The binder covers a patch of strands and loops near the N-terminus of a gamma carbonic anhydrase family protein, where hydrophobic side chains lie among charged ones. It is a helical minibinder of 75 residues. All the complexes described here are computed models, and every binding outcome is predicted from them rather than measured.

Target sequence: MTIRMFKGKKPIIDPSAFIDETALIIGDVTIHREVSLWPFTVIRGDIEPIEIGAETNVQDHTVVHTDPGYPTRIGERVTIGHRCVIHGCTVEDEVIIGMGAVLLTGSRVRRRCIIGAGAVVREGQEIPEGSIAVGVPAKIVRTVTEKDVERILDNAKSYLELARRHFGKR

Starting binder sequence: SGFVPDEADARRVYRRLLAAIQRFDPSLKLTPEERAEIVANALAQSVEIGAPYDDEQLDRFLKVRLDSERARKAR

In silico complex, binder last:
Amino acid sequence: MTIRMFKGKKPIIDPSAFIDETALIIGDVTIHREVSLWPFTVIRGDIEPIEIGAETNVQDHTVVHTDPGYPTRIGERVTIGHRCVIHGCTVEDEVIIGMGAVLLTGSRVRRRCIIGAGAVVREGQEIPEGSIAVGVPAKIVRTVTEKDVERILDNAKSYLELARRHFGKR
Amino acid sequence: SGFVPDEADARRVYRRLLAAIQRFDPSLKLTPEERAEIVANALAQSVEIGAPYDDEQLDRFLKVRLDSERARKAR
């Protein structure tokens, strides 16, 4: 992993985090326990802070950035699929962000949502708790069921186990 | 030119750890070995970055570590 400070702001990374050697972490970034950052992820906290909660996985080629006045906060047990853009927004606990999704400045994805692959959550758009939203722009198509919640939790757990196999202390 | 922590750096981190425990979770019991590991983690990460954390950033680091220890002990 490459860790850089920016204008005195230093990343804070829990030692239990699983961070690929190609990941790049810059500036005011807090990475909590057992977060996994997969190959070529970029987490750049050079404008506003970024916080990534425990047991969240941030998959390959995802970019996390911010805008003035809009820090990025990602909760616990979140799955962020491959090649996402997470930009100046809030993602609450136990959410799935489908691969290729774009979350724009000021958006908020509430707890236990599923955002479809390739969806665009617009600037300032809120996705209420327990929603499944898809498309460009993202539209709510239904509410999550207990089975969907199990899928969310199982996905986070599976990635945690996979991270231990890839990055675990030998 | 990297950062090479000395005994004073370790003592500073330890003092702030003791204060952090009282402020954030006074019920959390840590062994001397666990406290030493947290101090070592903070120093090691400052070496990797090439500079010591200021007080605010150190306190944030210590809170992250204390939350992690609490989660581990709850398992």

Edited positions always belong to the binder. Each variant is made from, and compared with, the working design, meaning the best design so far.

## Variant 1

Do S to A at position 46 and F to H at position 61 make this a better binder?

Yes, they are predicted to, and both are carried forward. Position 46, in helix 2, has no lasting target contact either way. In helix 3, H61 rests against target I12 as F61 does, while binder R65 loses its salt bridge to target D14. These contacts do not explain the gain.

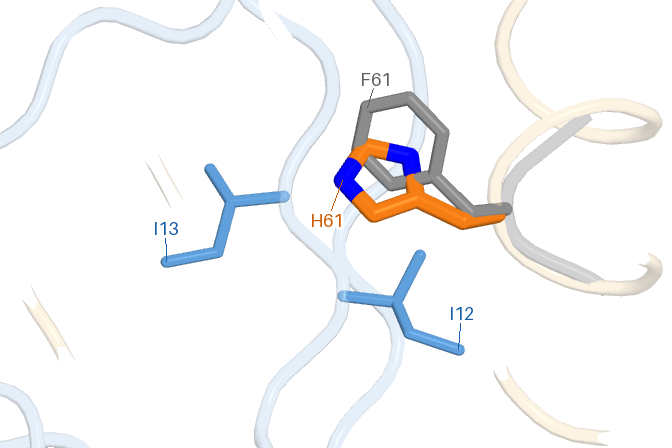
F to H at position 61 near target I12 and I13, with the old side chain gray, the new one orange and target residues blue. Throughout, dashed lines are the polar contacts of just the one model drawn; the description keeps to bonds found in a majority of the models.

## Variant 2

If we swap in R to N at position 60 and R to K at position 75, does the binder hold on any differently?

Yes, its predicted hold is far weaker, with no reliable placement. In helix 3, R60 touches target I12, pairs with D28 and hydrogen-bonds to T30. The binder's terminal R75 pairs with target E34. Short, neutral asparagine may fail to replace R60, though either edit could be responsible.

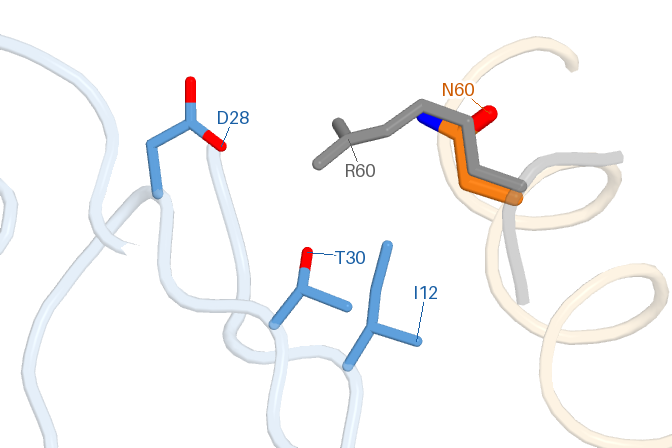
R to N at position 60, beside target I12, D28 and T30.

## Variant 3

True or false: P to K at position 52 and R to W at position 75 would favor binding.

False; they are predicted to disfavor it strongly, leaving the docking uncertain. Binder P52, in the loop before helix 3, only grazes target K10, but its rigidity may shape that loop. Tryptophan at position 75 cannot keep the salt bridge to target E34.

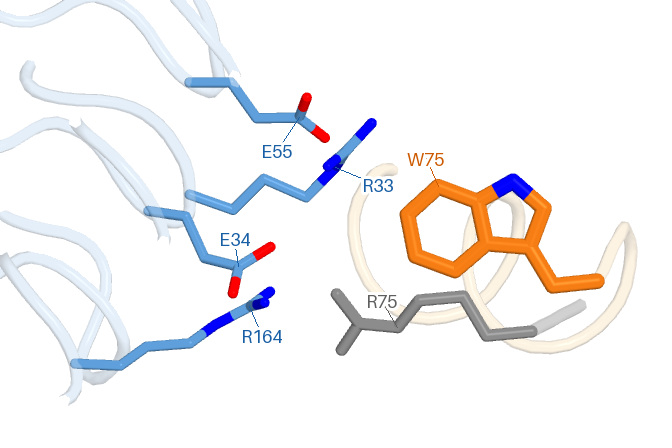
R to W at position 75, near target R33, E34, E55 and R164.

## Variant 4

Is Q to E at position 57 bad news for binding?

No, the prediction is good news, and E57 joins the working design. In helix 3, Q57 hydrogen-bonds to target K10 and the backbone of G8. Glutamate instead forms a salt bridge with K10. Matching that positive charge apparently outweighs the accompanying loss of binder R75's bridge to target E34.

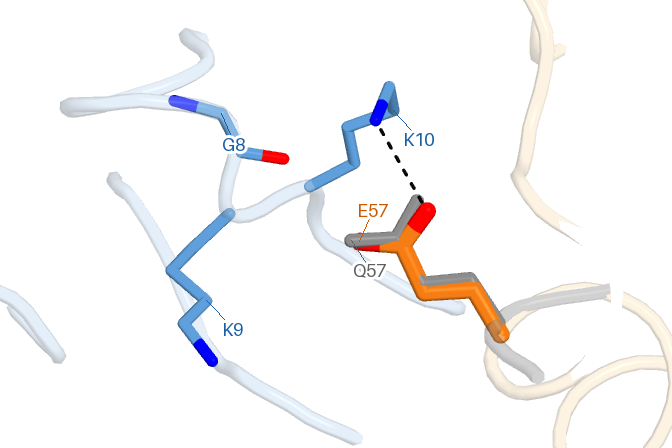
Q to E at position 57, beside target G8, K9 and K10.

## Variant 5

Do I to R at position 49, Y to F at position 53, E to T at position 57 and R to Y at position 65 make a better binder?

No, a far worse one is predicted, with no dependable pose. Binder I49 in helix 2, Y53 in the loop and E57 all meet target K10, while R65 in helix 3 touches target P15. Adding a positive charge and removing a negative one near that lysine probably hurts.

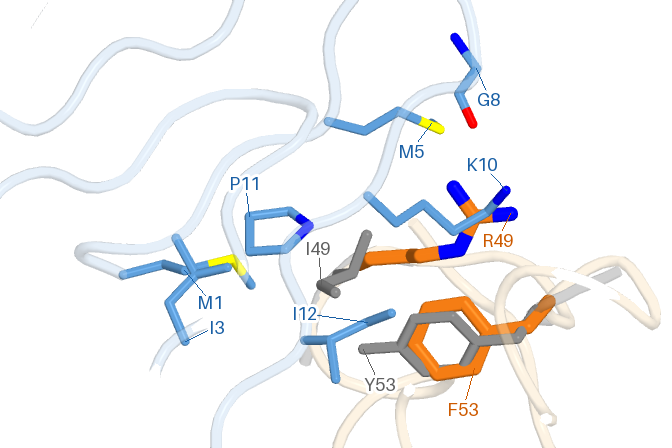
I to R at position 49 and Y to F at position 53, overlaid on the earlier pose near target I3, K10 and P11.

## Variant 6

With S to G at position 27, A to V at position 42, E to Q at position 57 and R to A at position 65, does the binder hold on differently?

Yes, modelled binding falls sharply and no clear arrangement emerges. Binder S27 in a loop and A42 in helix 2 lack steady target contacts. The other edits remove the charge facing target K10 and the long side chain against target P15. Earlier designs dock with Q57, so that edit alone seems an incomplete explanation.

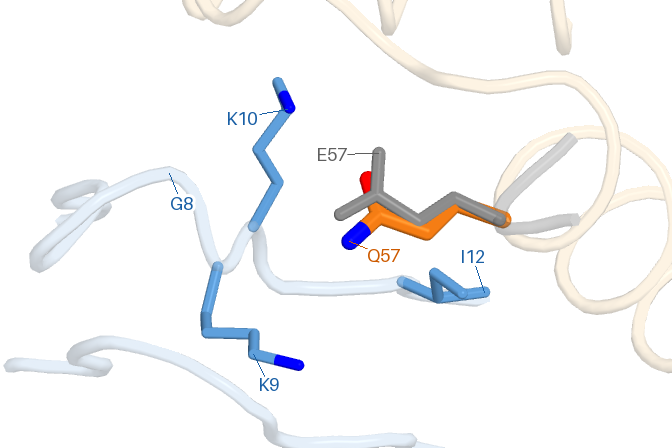
E to Q at position 57, near target G8, K9, K10 and I12.

## Variant 7

True or false: Q to E at position 45, I to L at position 49, R to K at position 60 and R to Q at position 65 would favor binding.

False; predicted binding is far worse, and the placement unresolved. Binder Q45, in helix 2, hydrogen-bonds to the backbone of target I13, and glutamate lacks its hydrogen-bond donor. The other edits may disturb packing against target I3, K10, I12 and P15, but none is isolated.

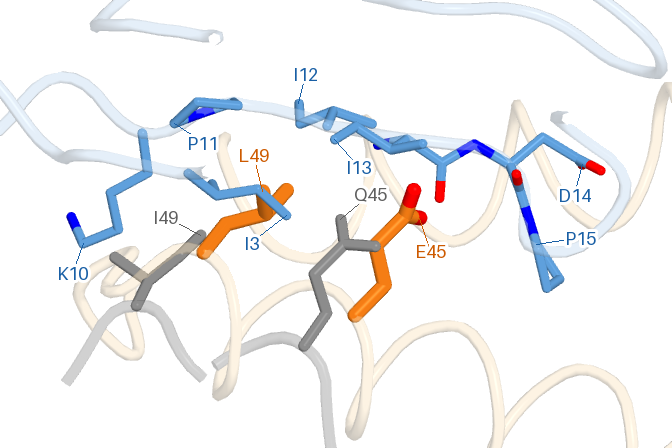
I to L at position 49 and Q to E at position 45, overlaid on the earlier pose near target I3, K10 and I13.

## Variant 8

Are E to Q at position 48 and R to K at position 60 bad news for binding?

Yes, predicted binding is worse. Position 48, in helix 2, only brushes target M1 and I3 either way. In the working design R60 touches just target I12, whereas K60 also reaches T30 and forms a salt bridge with E51. The added contacts leave the decline unexplained.

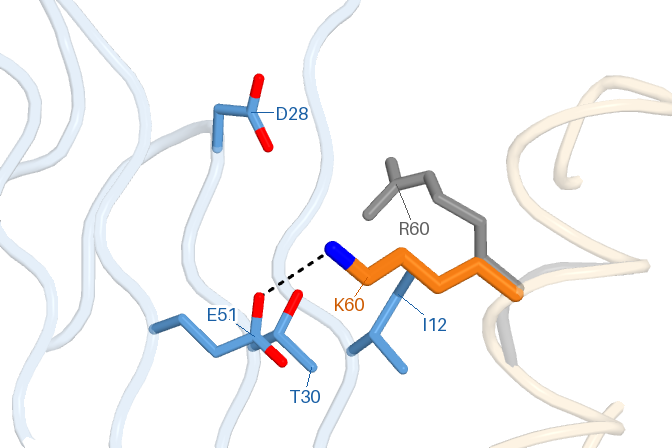
R to K at position 60, near target I12, D28, T30 and E51.

## Variant 9

Do N to G at position 41, I to T at position 49, E to Q at position 57 and V to M at position 64 improve the binder?

No, it is predicted to be much worse, without a trustworthy pose. The original side chains meet target P15, I3 and K10, K10, and H32, respectively. Glycine may loosen helix 2, threonine offers less hydrophobic surface, glutamine drops the charge, and methionine on helix 3 may crowd the target.

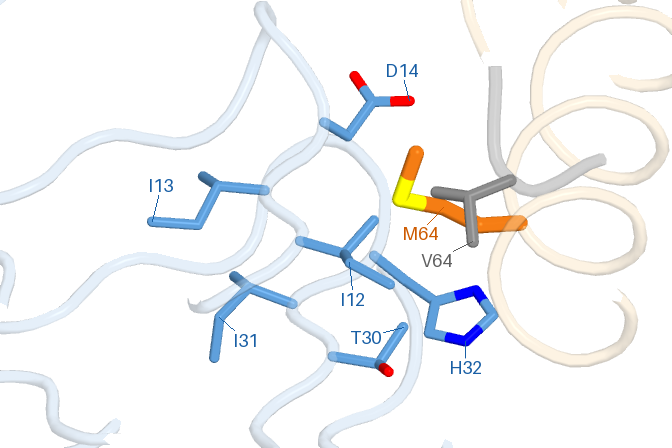
V to M at position 64, near target I12, D14 and H32.

## Variant 10

If we swap in R to M at position 35, V to A at position 47, R to K at position 60 and D to E at position 67, does the hold change?

Yes, the predicted hold improves, and all four edits are kept. Positions 35 and 47, in helix 2, make no steady target contact. K60 keeps target I12 and adds a hydrogen bond to T30 and a salt bridge to E51. In helix 3, D67 only skims target R33, whereas the longer E67 hydrogen-bonds to H32. Binder E57 gains a bond to target K10's backbone, and binder R75 regains target E34, though close to positively charged R33. Since K60 also appears in variant 8, it cannot take the credit alone.

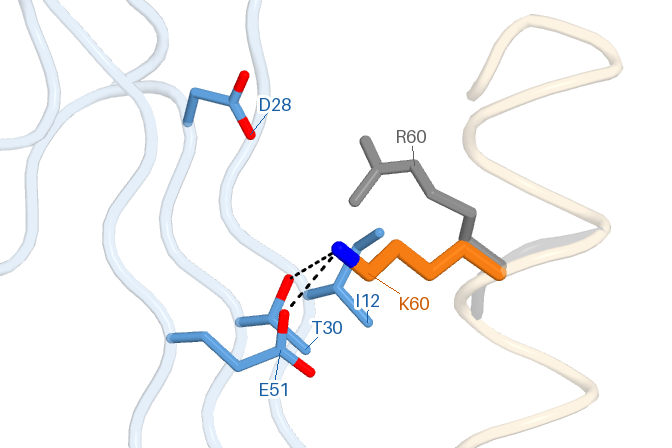
R to K at position 60, beside target I12, D28, T30 and E51.

## Variant 11

True or false: V to S at position 64 and E to Q at position 67 would favor binding.

False; computed binding drops steeply, with no settled docking. Binder V64 leans on target H32, and binder E67 hydrogen-bonds to it. Losing both a hydrophobic surface and a charged acceptor plausibly undermines the fit around this histidine.

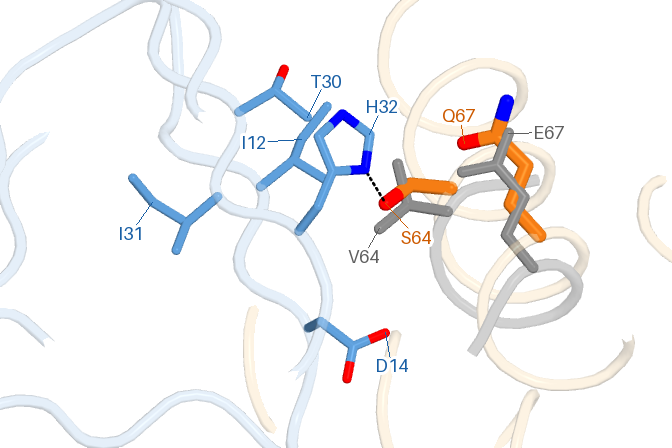
V to S at position 64 and E to Q at position 67, near target I12, D14 and H32.

## Variant 12

Are E to S at position 57, K to P at position 60, R to K at position 65 and R to L at position 75 bad news?

Yes, very bad news for predicted binding, and the pose becomes uncertain. The edits remove the charged partners of target K10, E51 and E34 and alter the side chain against P15. Proline probably also distorts helix 3.

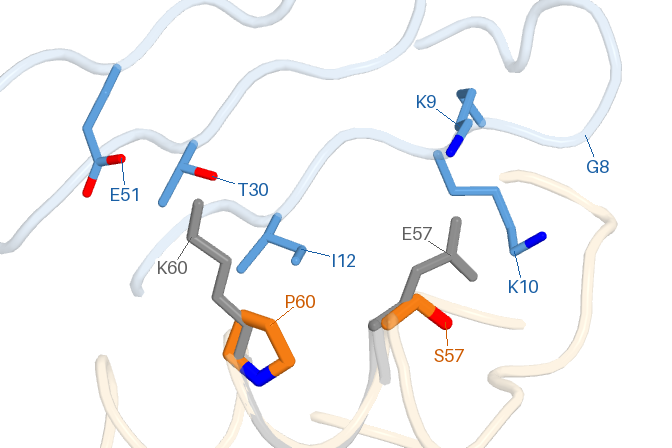
K to P at position 60 and E to S at position 57, overlaid on the earlier pose near target K10, T30 and E51.

## Variant 13

Does E to D at position 57 make this a better binder?

No, a worse one is predicted. E57 engages target K10 through packing, a salt bridge and a backbone hydrogen bond. Aspartate, one carbon shorter, pairs with target K9 instead. The charge is unchanged, so reach appears to matter too.

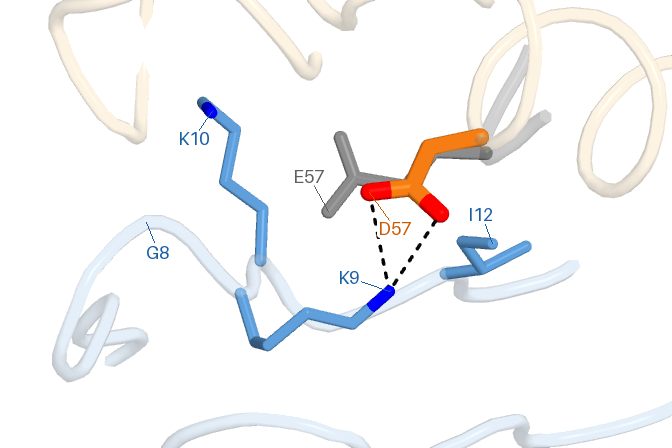
E to D at position 57, near target G8, K9, K10 and I12.

## Variant 14

With E to W at position 48 and K to I at position 60, does the binder hold on differently?

Yes, its modelled hold weakens. W48 turns a glancing contact with target I3 into packing, but I60 keeps only target I12, losing T30 and E51. The lost polar interactions may outweigh the added hydrophobic contact.

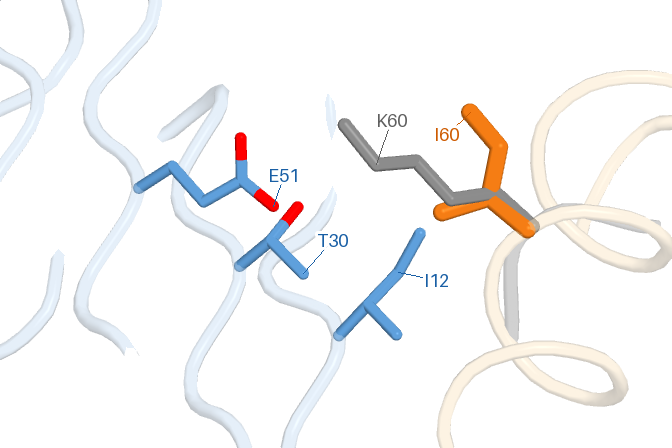
K to I at position 60, beside target I12, T30 and E51.

## Variant 15

True or false: S to K at position 68 would favor binding.

False; it is predicted to disfavor binding greatly, leaving no credible placement. S68, in helix 3, hydrogen-bonds to target D14 and sits against R33. Lysine is probably too long for this spot, and that arginine may repel it.

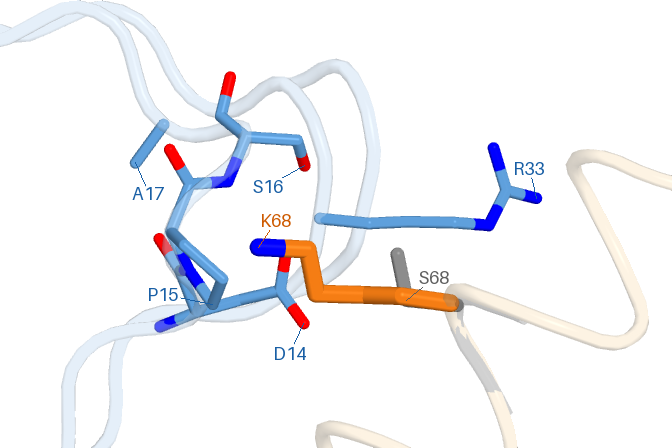
S to K at position 68, overlaid on the earlier pose near target D14, S16 and R33.

## Variant 16

Are Q to N at position 45, E to Q at position 57, K to R at position 60 and S to A at position 68 bad news?

Yes, expected binding is far worse, and the docking unclear. These edits look conservative, yet they alter the polar partners of target I13, K10, T30, E51 and D14 together. Small changes in length, charge and hydrogen bonding may add up.

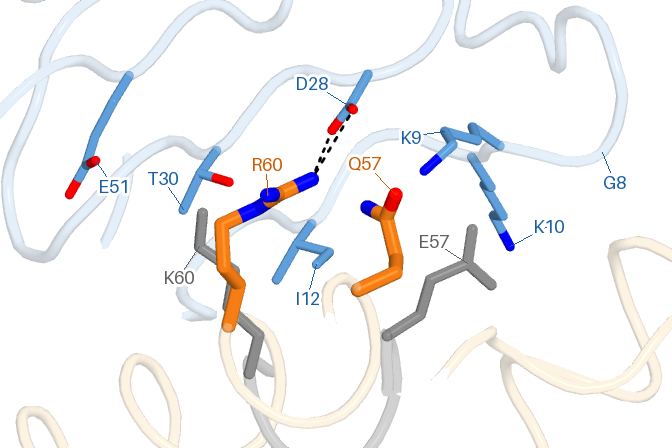
E to Q at position 57 and K to R at position 60, near target K10, T30 and E51.

## Variant 17

Do Y to F at position 53 and A to I at position 71 make a better binder?

No, a far worse one in the model. F53 still lies against target K10 but, lacking the hydroxyl, loses the bond to the backbone of P11. In helix 3, I71 touches target R33 as alanine does, while binder E67 and S68 lose their hydrogen bonds to target H32 and D14. The missing hydroxyl, the added bulk or both could be responsible.

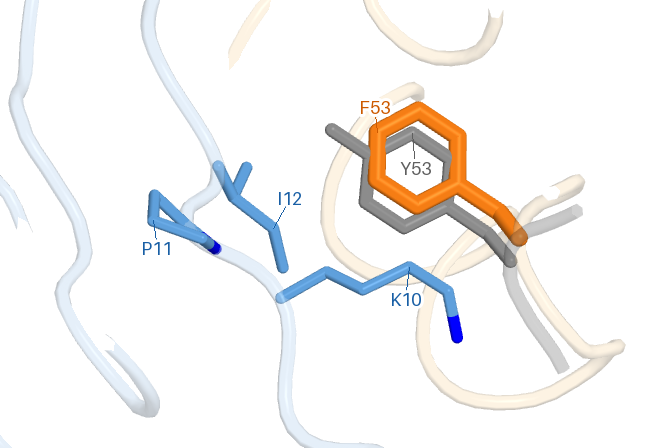
Y to F at position 53, beside target K10, P11 and I12.

## Variant 18

If we swap in K to W at position 60, does the binder hold on any differently?

Yes, its predicted hold loosens. Tryptophan keeps the contacts with target I12 and T30 and adds H32, but loses the salt bridge to E51. Binder Y53 gains target I12, while binder E57 and E67 lose hydrogen bonds to target K10 and H32. Extra packing seems a poor exchange for these polar interactions.

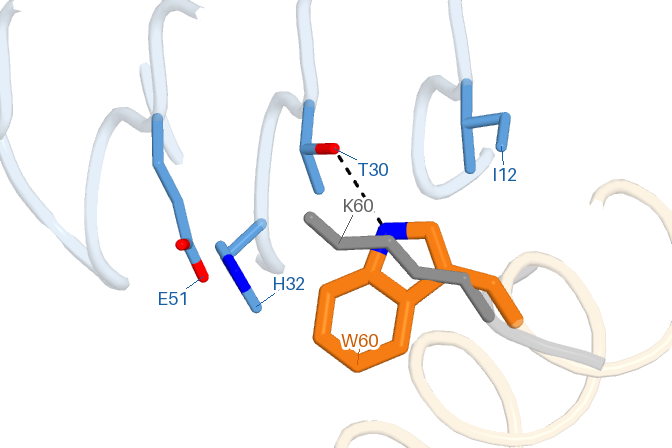
K to W at position 60, near target I12, T30, H32 and E51.

## What the target wants

The best design overall is variant 10, which also carries the edits of variants 1 and 4. It is predicted to bind far better than the starting design, with a confidently modelled interface.

Final binder sequence: SGFVPDEADARRVYRRLLAAIQRFDPSLKLTPEEMAEIVANALAQAAEIGAPYDDEELDKHLKVRLESERARKAR

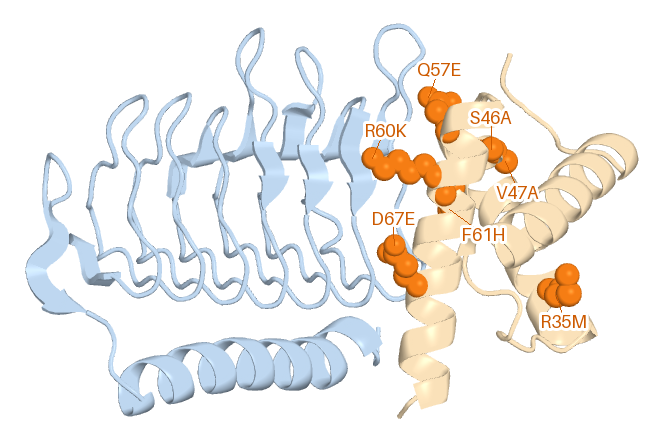
The whole final complex, with the target pale blue, the binder pale orange and side chains that differ from the start as orange spheres.

The predictions favor glutamate at binder position 57, with the charge and reach to engage target K10. At position 60 they favor lysine in the final setting, lying along target I12 and T30 to pair with E51. At position 68, beside target D14 and R33, they much prefer small, hydrogen-bonding serine to lysine.

Combined edits give less certain support to binder Q45 and Y53 as partners for the target backbone, hydrophobic I49 against target I3, M5 and K10, binder V64 and E67 around target H32, and small binder A71 against target R33. The models argue against shortening or neutralizing position 57, trading the charge at position 60 for hydrophobic bulk, and assuming that a similar side chain will preserve a hydrogen bond.